Mutating a nanobody against a DUF2059 domain-containing protein

The target is a DUF2059 domain-containing protein from Gammaproteobacteria, or possibly one domain of it, and the binder is a 123-residue nanobody. All structures and binding outcomes here are computed predictions, and none has been measured in an assay.

Target sequence: MKPAASSLRWWLALALALVCMHAAAREPSDADIEKLLAASRAQSMLSALIPQMEAMQRQQFEQVMSGKDLTAEQRQEVERIQAKTSEIVRRSLSWEEMRPLYIDVYKKTFTRDDVRAITKFYESSAGKSLLDKTPLLMQNLMAAVQLKMGPMLEELQAEIQAASEQPAPAPPVSPPQKRRKR

Starting nanobody: QVQLVESGGGLVQAGGSLRLSCAASGATSSLIHMTWFRQAPGKEREFVAAVYLSDGTTTYLPSVKGRFTISRDNAKNTVYLQMSSLKPEDTAVYYCGGFGPSSTGGGGFAWYWGQGTQVTVSS

Computed backbone of the complex, before any changes:
């Protein structure tokens, strides 16, 4: 074995080991991710989503039931359905069930350097301010969306009313074609 | 995406029985409950019965309790409505609905509907 060939194999093995070691050093550890999840208040943010999810499912159900003329007995059954659905939502979104999914998704999404840099951000004064204000931001965004949707629904109803003044009423705007919604 | 197909409607004499079927296909594992609704001519849609897919819990419109039974066969992804002691007042189009997370993203919920099946109860 020539000294140059032996040296080349050794340097190639070292370079491969450095590449493998560099690649391994780029993956975040579970400990790195746990620190990021704590700094970003992931558990609290998940828990804050549950009332929003419950409100959204309640709104969807009310639209289906037409809502206006429920008897007391029908209202009681609607409340039983809503309570049962809320229980399922809360259980499915528990931190115990969601934490392993968070760790797996974060490992697949971020490098080790990413996780450490983002953790440092959330521990900074700017990061803490963002975290403190995010619940209010989400409330304000939801309110703005609702305000915007009100005029859209009024426009749609006006278009439907205008169409019903014709000899053959047009279908509701929602099923014109399968391609897209307006 | 969830697709629902109803079957089993028809014409029956008062006091008779029918079994409606609702076959679900697609992303059915995410559904929370499946529900039967009905709408009679000139009337608003009303809830009839629901079954929760996680534990089999059922609920009923008070006027159909004891006459109608909702059940499911998870192996076939099918929900049934067994209707007995049928009355002319039960005449309606019966719709199967599924409720669960929306497939369009954004973290919302959606209803999925079948086309409906006509039930006519003659006196």
């Amino acid at each position: 074995m020539k000294p140059a060939a032996s040296s080349l194999r050794w340097w190639l093995a070292l370079a491969l080991a450095l590449v493998c070691m560099h690649a391994a050093a780029r993956e975040p550890s579970d400990a790195d991710i746990e620190k990021l999840l704590a700094a970003s208040r992931a558990q609290s943010m998940l828990s804050a989503l549950i009332p929003q999810m419950e409100a959204m499912q309640r709104q969807q159900f009310e639209q289906v039931m037409s809502g206006k003329d429920l008897t007391a007995e029908q209202r009681q059954e609607v409340e039983r359905i809503q309570a049962k659905t809320s229980e399922i939502v809360r259980r499915s979104l528990s931190w115990e069930e969601m934490r392993p999914l968070y760790i797996d998704v974060y490992k697949k999404t971020f490098t080790r350097d990413d996780v450490r840099a983002i953790t440092k951000f959330y521990e900074s004064s700017a990061g803490k301010s963002l975290l403190d204000k995010t619940p209010l931001l989400m409330q304000n965004l939801m309110a703005a969306v609702q305000l915007k949707m009100g005029p859209m629904l009024e426009e749609l109803q006006a278009e439907i009313q205008a169409a019903s003044e014709q000899p053959a009423p047009a279908p509701p705007v929602s099923p014109p074609q399968k391609r897209r919604k307006r | 995406q969830v697709q629902l197909v109803e079957s089993g409607g028809g014409l029956v004499q008062a006091g008779g029985s029918l079994r409606l079927s609702c076959a679900a296909s697609g992303a059915t594992s995410s559904l929370i409950h499946m529900t039967w609704f009905r709408q009679a001519p000139g009337k608003e849609r009303e809830f009839v019965a629901a079954v929760y897919l996680s534990d089999g819990t059922t609920t009923y419109l008070p006027s159909v309790k004891g006459r109608f039974t909702i059940s499911r066969d998870n192996a076939k992804n099918t929900v049934y409505l067994q209707m007995s002691s049928l009355k002319p007042e039960d005449t309606a189009v019966y719709y199967c609905g599924g409720f669960g997370p929306s497939s369009t993203g954004g973290g919302g919920f959606a209803w999925y509907w079948g086309q409906g099946t006509q039930v006519t109860v003659s006196s």

Residues are numbered sequentially along each chain, without an antibody numbering scheme. The nanobody sits against a largely helical surface. Its CDR1 and CDR2 loops meet the target stretch from E77 to I88, while CDR3 covers M53 to V64 and reaches across to T85 and V89. Nanobody framework residues F37, F47 and W113 lie against a hydrophobic patch formed by target V64, M65 and I81.

Each step mutates the template, meaning the best design so far, and is judged against it. Mutated positions always belong to the nanobody.

1. Y52Q replaces a CDR2 tyrosine that rests on target K84 and I88 and hydrogen-bonds to T85 and the I81 backbone. Predicted binding is much weaker, and no reliable pose emerges. Glutamine can form hydrogen bonds too, so the loss of the broad, flat ring is the likely cause.

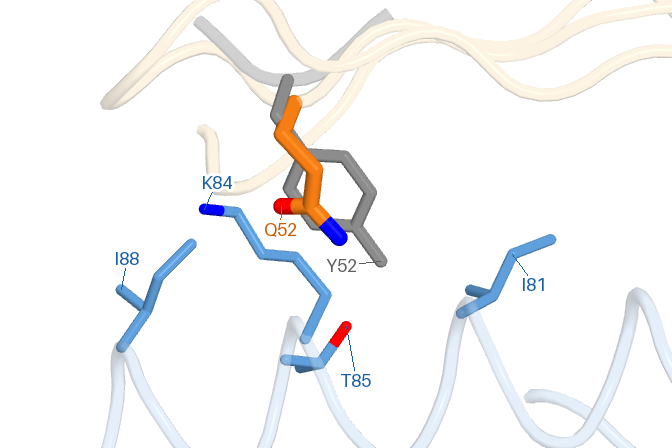
Y52Q overlaid on the template's pose near target I81, K84, T85 and I88, with the old side chain gray, the new one orange and target residues blue. In every panel, a dashed line is a polar contact in that particular model; a bond that most other predictions lack is treated as absent in the text.

2. F99H alters a CDR3 ring lying against target Q57, Q60 and T85. Predicted binding is essentially unchanged, and the template stays. Histidine hydrogen-bonds to Q57 and touches Q60 and F61, while nanobody T59 loses its hydrogen bond to target E77. This partly polar site seems to accept a polar ring.

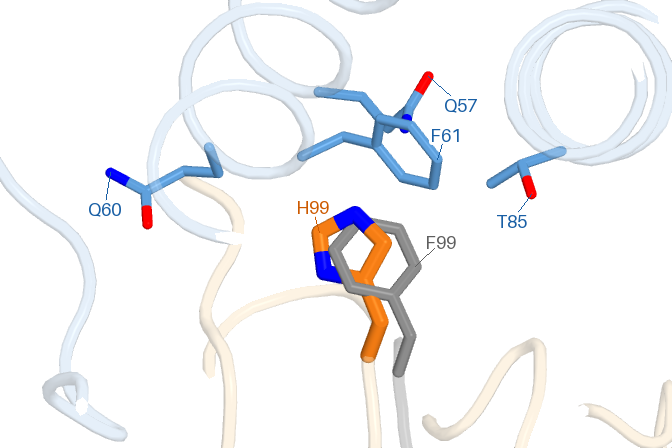
F99H beside target Q57, Q60, F61 and T85.

3. Y52D is paired with G108Q. The tyrosine lies along target I81 to I88, whereas the CDR3 glycine only grazes M56. The variant comes out far behind in the prediction, with no dependable pose. Aspartate probably covers the target's isoleucines poorly, though replacing a flexible glycine could also contribute.

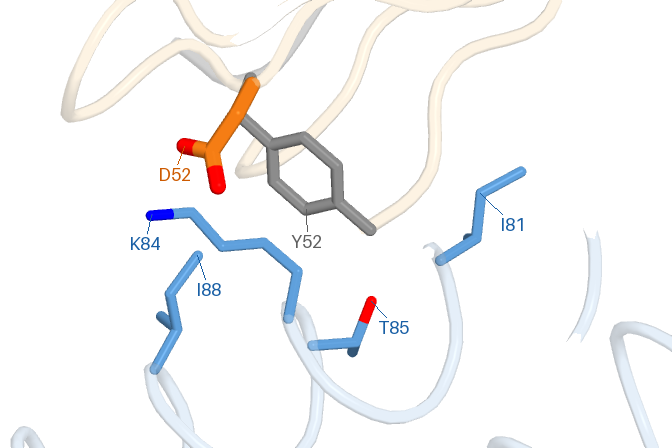
Y52D overlaid on the template's pose, with target I81, K84, T85 and I88.

4. Y52G and F109V remove the same tyrosine and a CDR3 phenylalanine that contacts target M53, M56, Q57 and V89. Predicted binding is far weaker, and the nanobody cannot be placed with confidence. Both mutations strip away nonpolar surface, but their shares of the loss cannot be separated.

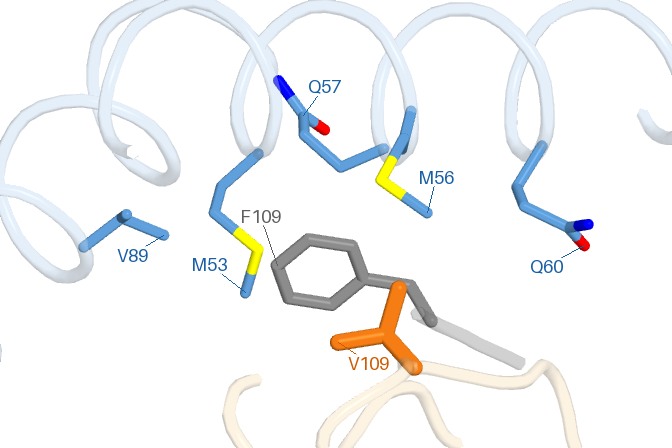
F109V overlaid on the template's pose among target M53, M56, Q57, Q60 and V89.

5. T59I comes with F109I. The CDR2 threonine hydrogen-bonds to target E77 and R80 and touches I81, and F109 sits by the methionines M53 and M56. This pair falls behind in the prediction, and its pose is uncertain. Isoleucine has neither threonine's hydroxyl nor phenylalanine's reach, and either difference might matter.

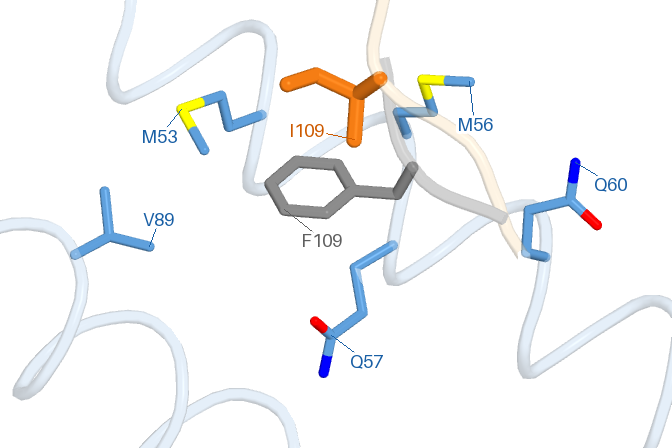
F109I with target M53, M56, Q57, Q60 and V89.

6. Y52W enlarges the ring beside target K84 and I88, and F99L replaces the ring beside Q57, Q60 and T85. Predicted binding is much weaker, without a trustworthy pose. Tryptophan may be too bulky, or leucine a poor substitute for a flat ring; the pairing leaves this open.

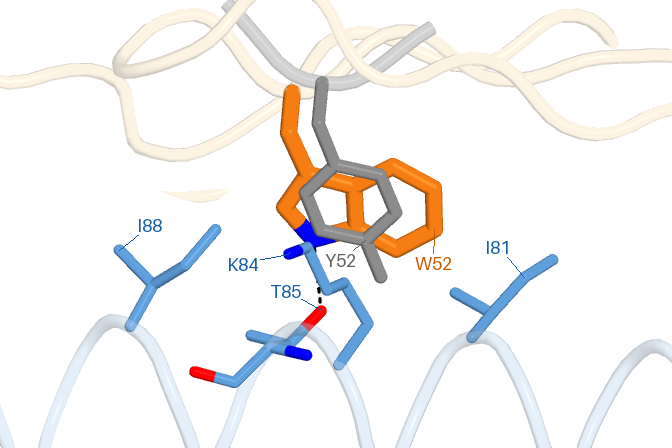
Y52W next to target I81, K84, T85 and I88.

7. I32M and Y52H change a CDR1 isoleucine and the CDR2 tyrosine, both of which touch target T85 and I88. The design comes out behind in the prediction and finds no settled pose. A more flexible chain and a smaller, more polar ring may cover I88 less well.

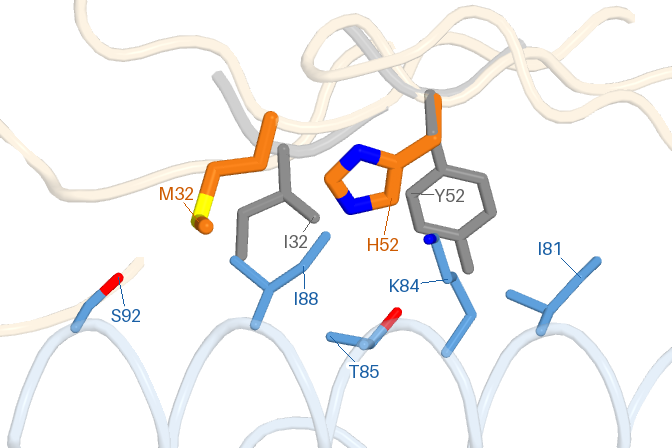
Y52H and I32M overlaid on the template's pose, with target I81, K84, T85, I88 and S92.

8. Y52F removes the tyrosine's hydroxyl, and with it the means of hydrogen-bonding to target I81 and T85, while G107S replaces a CDR3 glycine that skims M56. Predicted binding is stronger, and this design becomes the template. F52 lies against I81, K84, T85 and I88, and S107 still only brushes M56. Nanobody H33 gains contact with target F61, and nanobody K65 forms a salt bridge with target E77. The six-membered ring appears to matter more than its hydroxyl, although neither mutation can be credited alone.

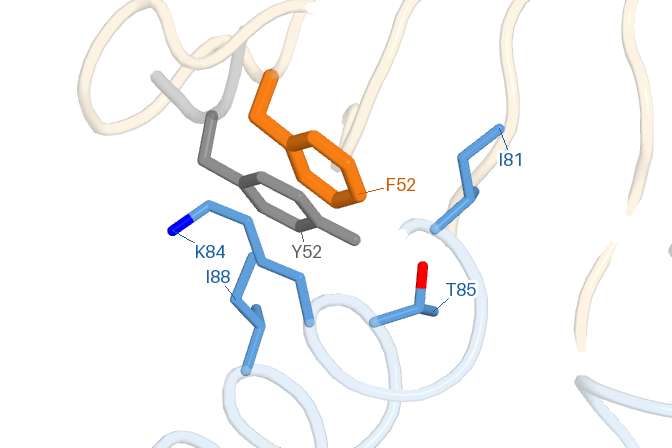
Y52F against target I81, K84, T85 and I88.

9. F109I is now made by itself. In the template, F109 contacts target M53, M56, Q57 and V89, and its backbone hydrogen-bonds to Q60. Predicted binding becomes far weaker, and no reliable pose remains. Hydrophobicity alone seems insufficient here: a short, branched side chain probably cannot span the methionines and V89.

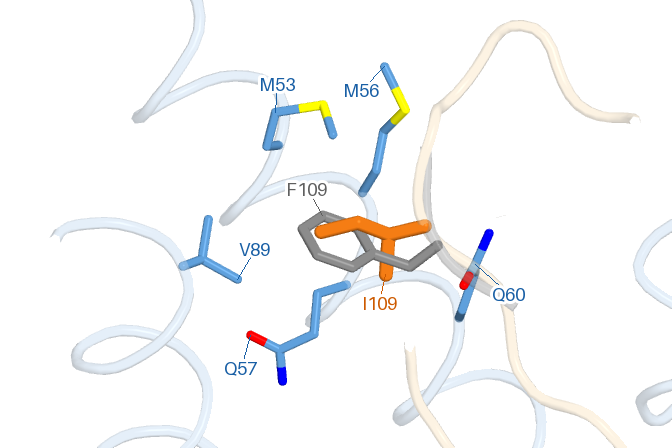
F109I among target M53, M56, Q57, Q60 and V89.

10. T57S removes a methyl group from a CDR2 residue resting on target K84. The prediction puts the variant about level with the template, which is retained. Serine scarcely reaches K84; nanobody A50 gains contact with target I81, and F52 loses contact with T85. The methyl apparently contributes little.

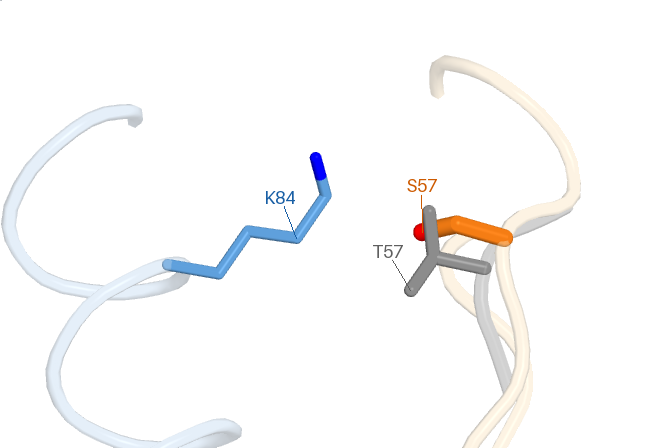
T57S beside target K84.

11. D55W replaces a CDR2 aspartate that forms a salt bridge with target K84, and F109L replaces the ring between M53, M56 and V89. Together they come out far behind in the prediction, with no credible pose. The loss of the ring fits step 9, so the cost of removing the charge remains unknown.

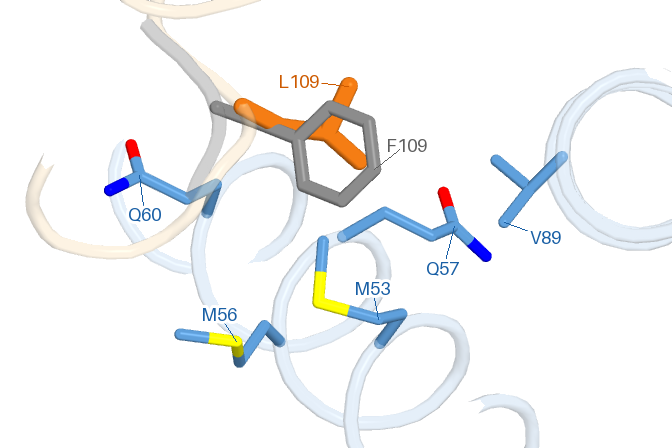
F109L overlaid on the template's pose near target M53, M56, Q57, Q60 and V89.

12. S54D puts a negative charge on a CDR2 position that lightly touches target I88. It comes out ahead in the prediction and is carried forward in the template. D54 forms salt bridges with target K84 and R91 and rests on I88, while nanobody A50 gains contact with I81. Pairing one carboxylate with two basic residues is the likely benefit.

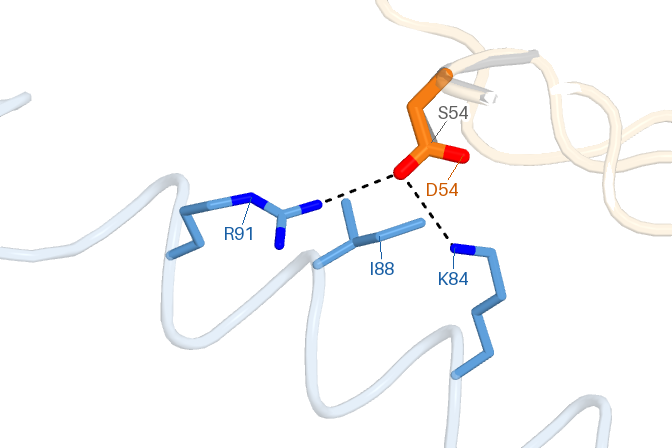
S54D with target K84, I88 and R91, the earlier nanobody overlaid on the new pose.

13. I32V shortens the side chain touching target T85 and I88, and Y112G removes a CDR3 tyrosine that has no lasting target contact. Predicted binding is much weaker. The pose shifts, V32 keeps only I88, and G112 has no stable contact either. Nanobody F99 and W111 lose interactions with target Q60, and F109 loses Q57. Y112 may brace CDR3 from within, but the smaller valine could also be responsible.

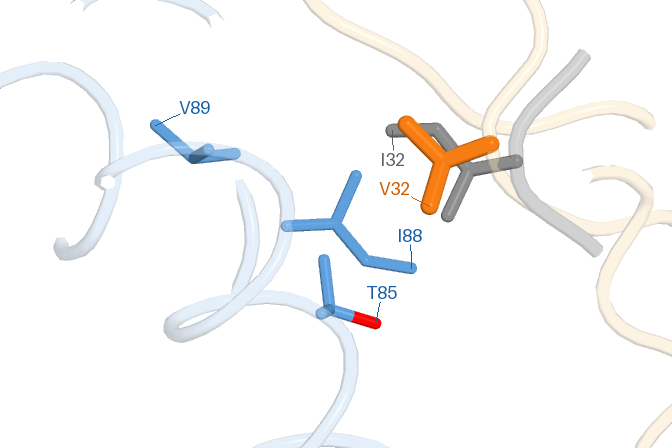
I32V near target T85, I88 and V89.

14. F99S exchanges the ring on target Q57, Q60 and T85 for a small polar side chain. The result is weaker predicted binding. Serine makes no lasting contact, and the D54 salt bridge to target K84 and the W111 hydrogen bond to the Q60 backbone disappear. New contacts, from nanobody P101 to target M53 and from F109 to T85, do not compensate. Since histidine is tolerated, this position probably needs a ring's bulk more than strict hydrophobicity.

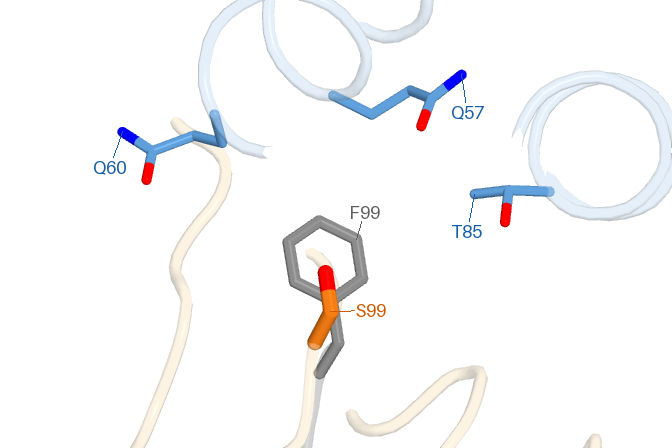
F99S with target Q57, Q60 and T85.

15. H33F changes a CDR1 histidine lying on target F61 and I81, and P101F changes a CDR3 proline with no steady target contact. The pair comes out ahead in the prediction and becomes the template. F33 keeps both partners and F101 reaches target V89 and S92, although nanobody A50 loses contact with I81. A less polar ring may suit F61 and I81, and F101 widens the interface, but their separate effects are unknown.

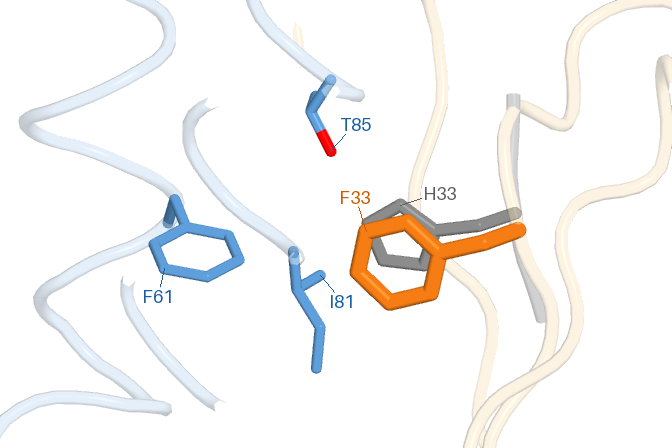
H33F beside target F61, I81 and T85.

16. S107P replaces a serine that by now hydrogen-bonds to target Q60, and F109W enlarges the ring touching M53, M56, Q57, Q60 and V89. Predicted binding is weaker. P107 has no steady contact, while W109 hydrogen-bonds to the M53 backbone and trades Q60 for T85. The pose moves: nanobody F101 gains target M53, but I32 loses I88, and F52 and F99 lose T85. Either the larger ring or the rigid proline may displace the loop.

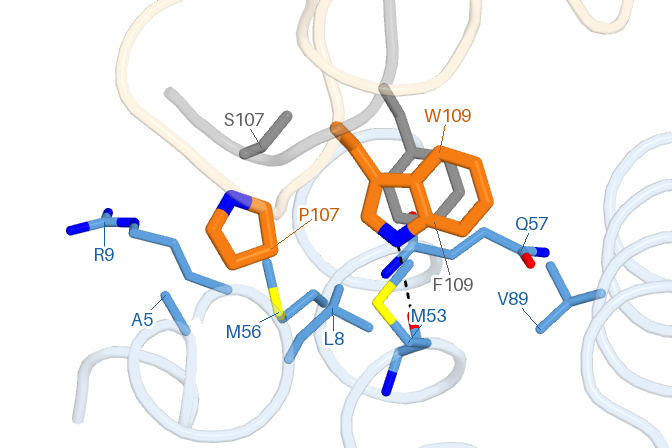
F109W and S107P, with target residues including M53, M56, Q57 and V89.

The best design overall is the template from step 15, which carries H33F, Y52F, S54D, P101F and G107S. Its predicted binding is much stronger than that of the starting design, and its interface is modelled with confidence.

Final nanobody: QVQLVESGGGLVQAGGSLRLSCAASGATSSLIFMTWFRQAPGKEREFVAAVFLDDGTTTYLPSVKGRFTISRDNAKNTVYLQMSSLKPEDTAVYYCGGFGFSSTGGSGFAWYWGQGTQVTVSS

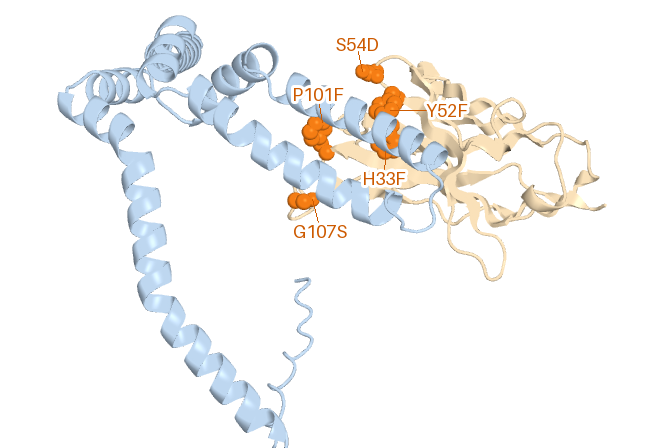
The final complex, with the target pale blue, the nanobody pale orange and the side chains that differ from the start as orange spheres.

For this target, the predictions favor flat rings over the helices, with acidic residues beside the basic patch. Nanobody positions 52 and 109 appear central, and phenylalanine serves both: F52 on target I81, K84, T85 and I88, and F109 between M53, M56 and V89. Position 99 wants a ring, either phenylalanine or histidine, near target Q57 and Q60. Phenylalanines at 33 and 101 are favored as a pair, covering target F61, I81, V89 and S92. Aspartate at 54 complements target K84 and R91, alongside D55. The best design also holds target Q60 through S107 and W111 and keeps its framework on V64 and M65, although W111 and the framework are never varied.

The predictions argue against small or polar replacements at 52, aliphatic side chains at 109 and serine at 99. Tryptophan at 52, 55 or 109, proline at 107, and trimming I32 and Y112 also fare poorly, but each is seen only with a second mutation, so those cautions are less certain.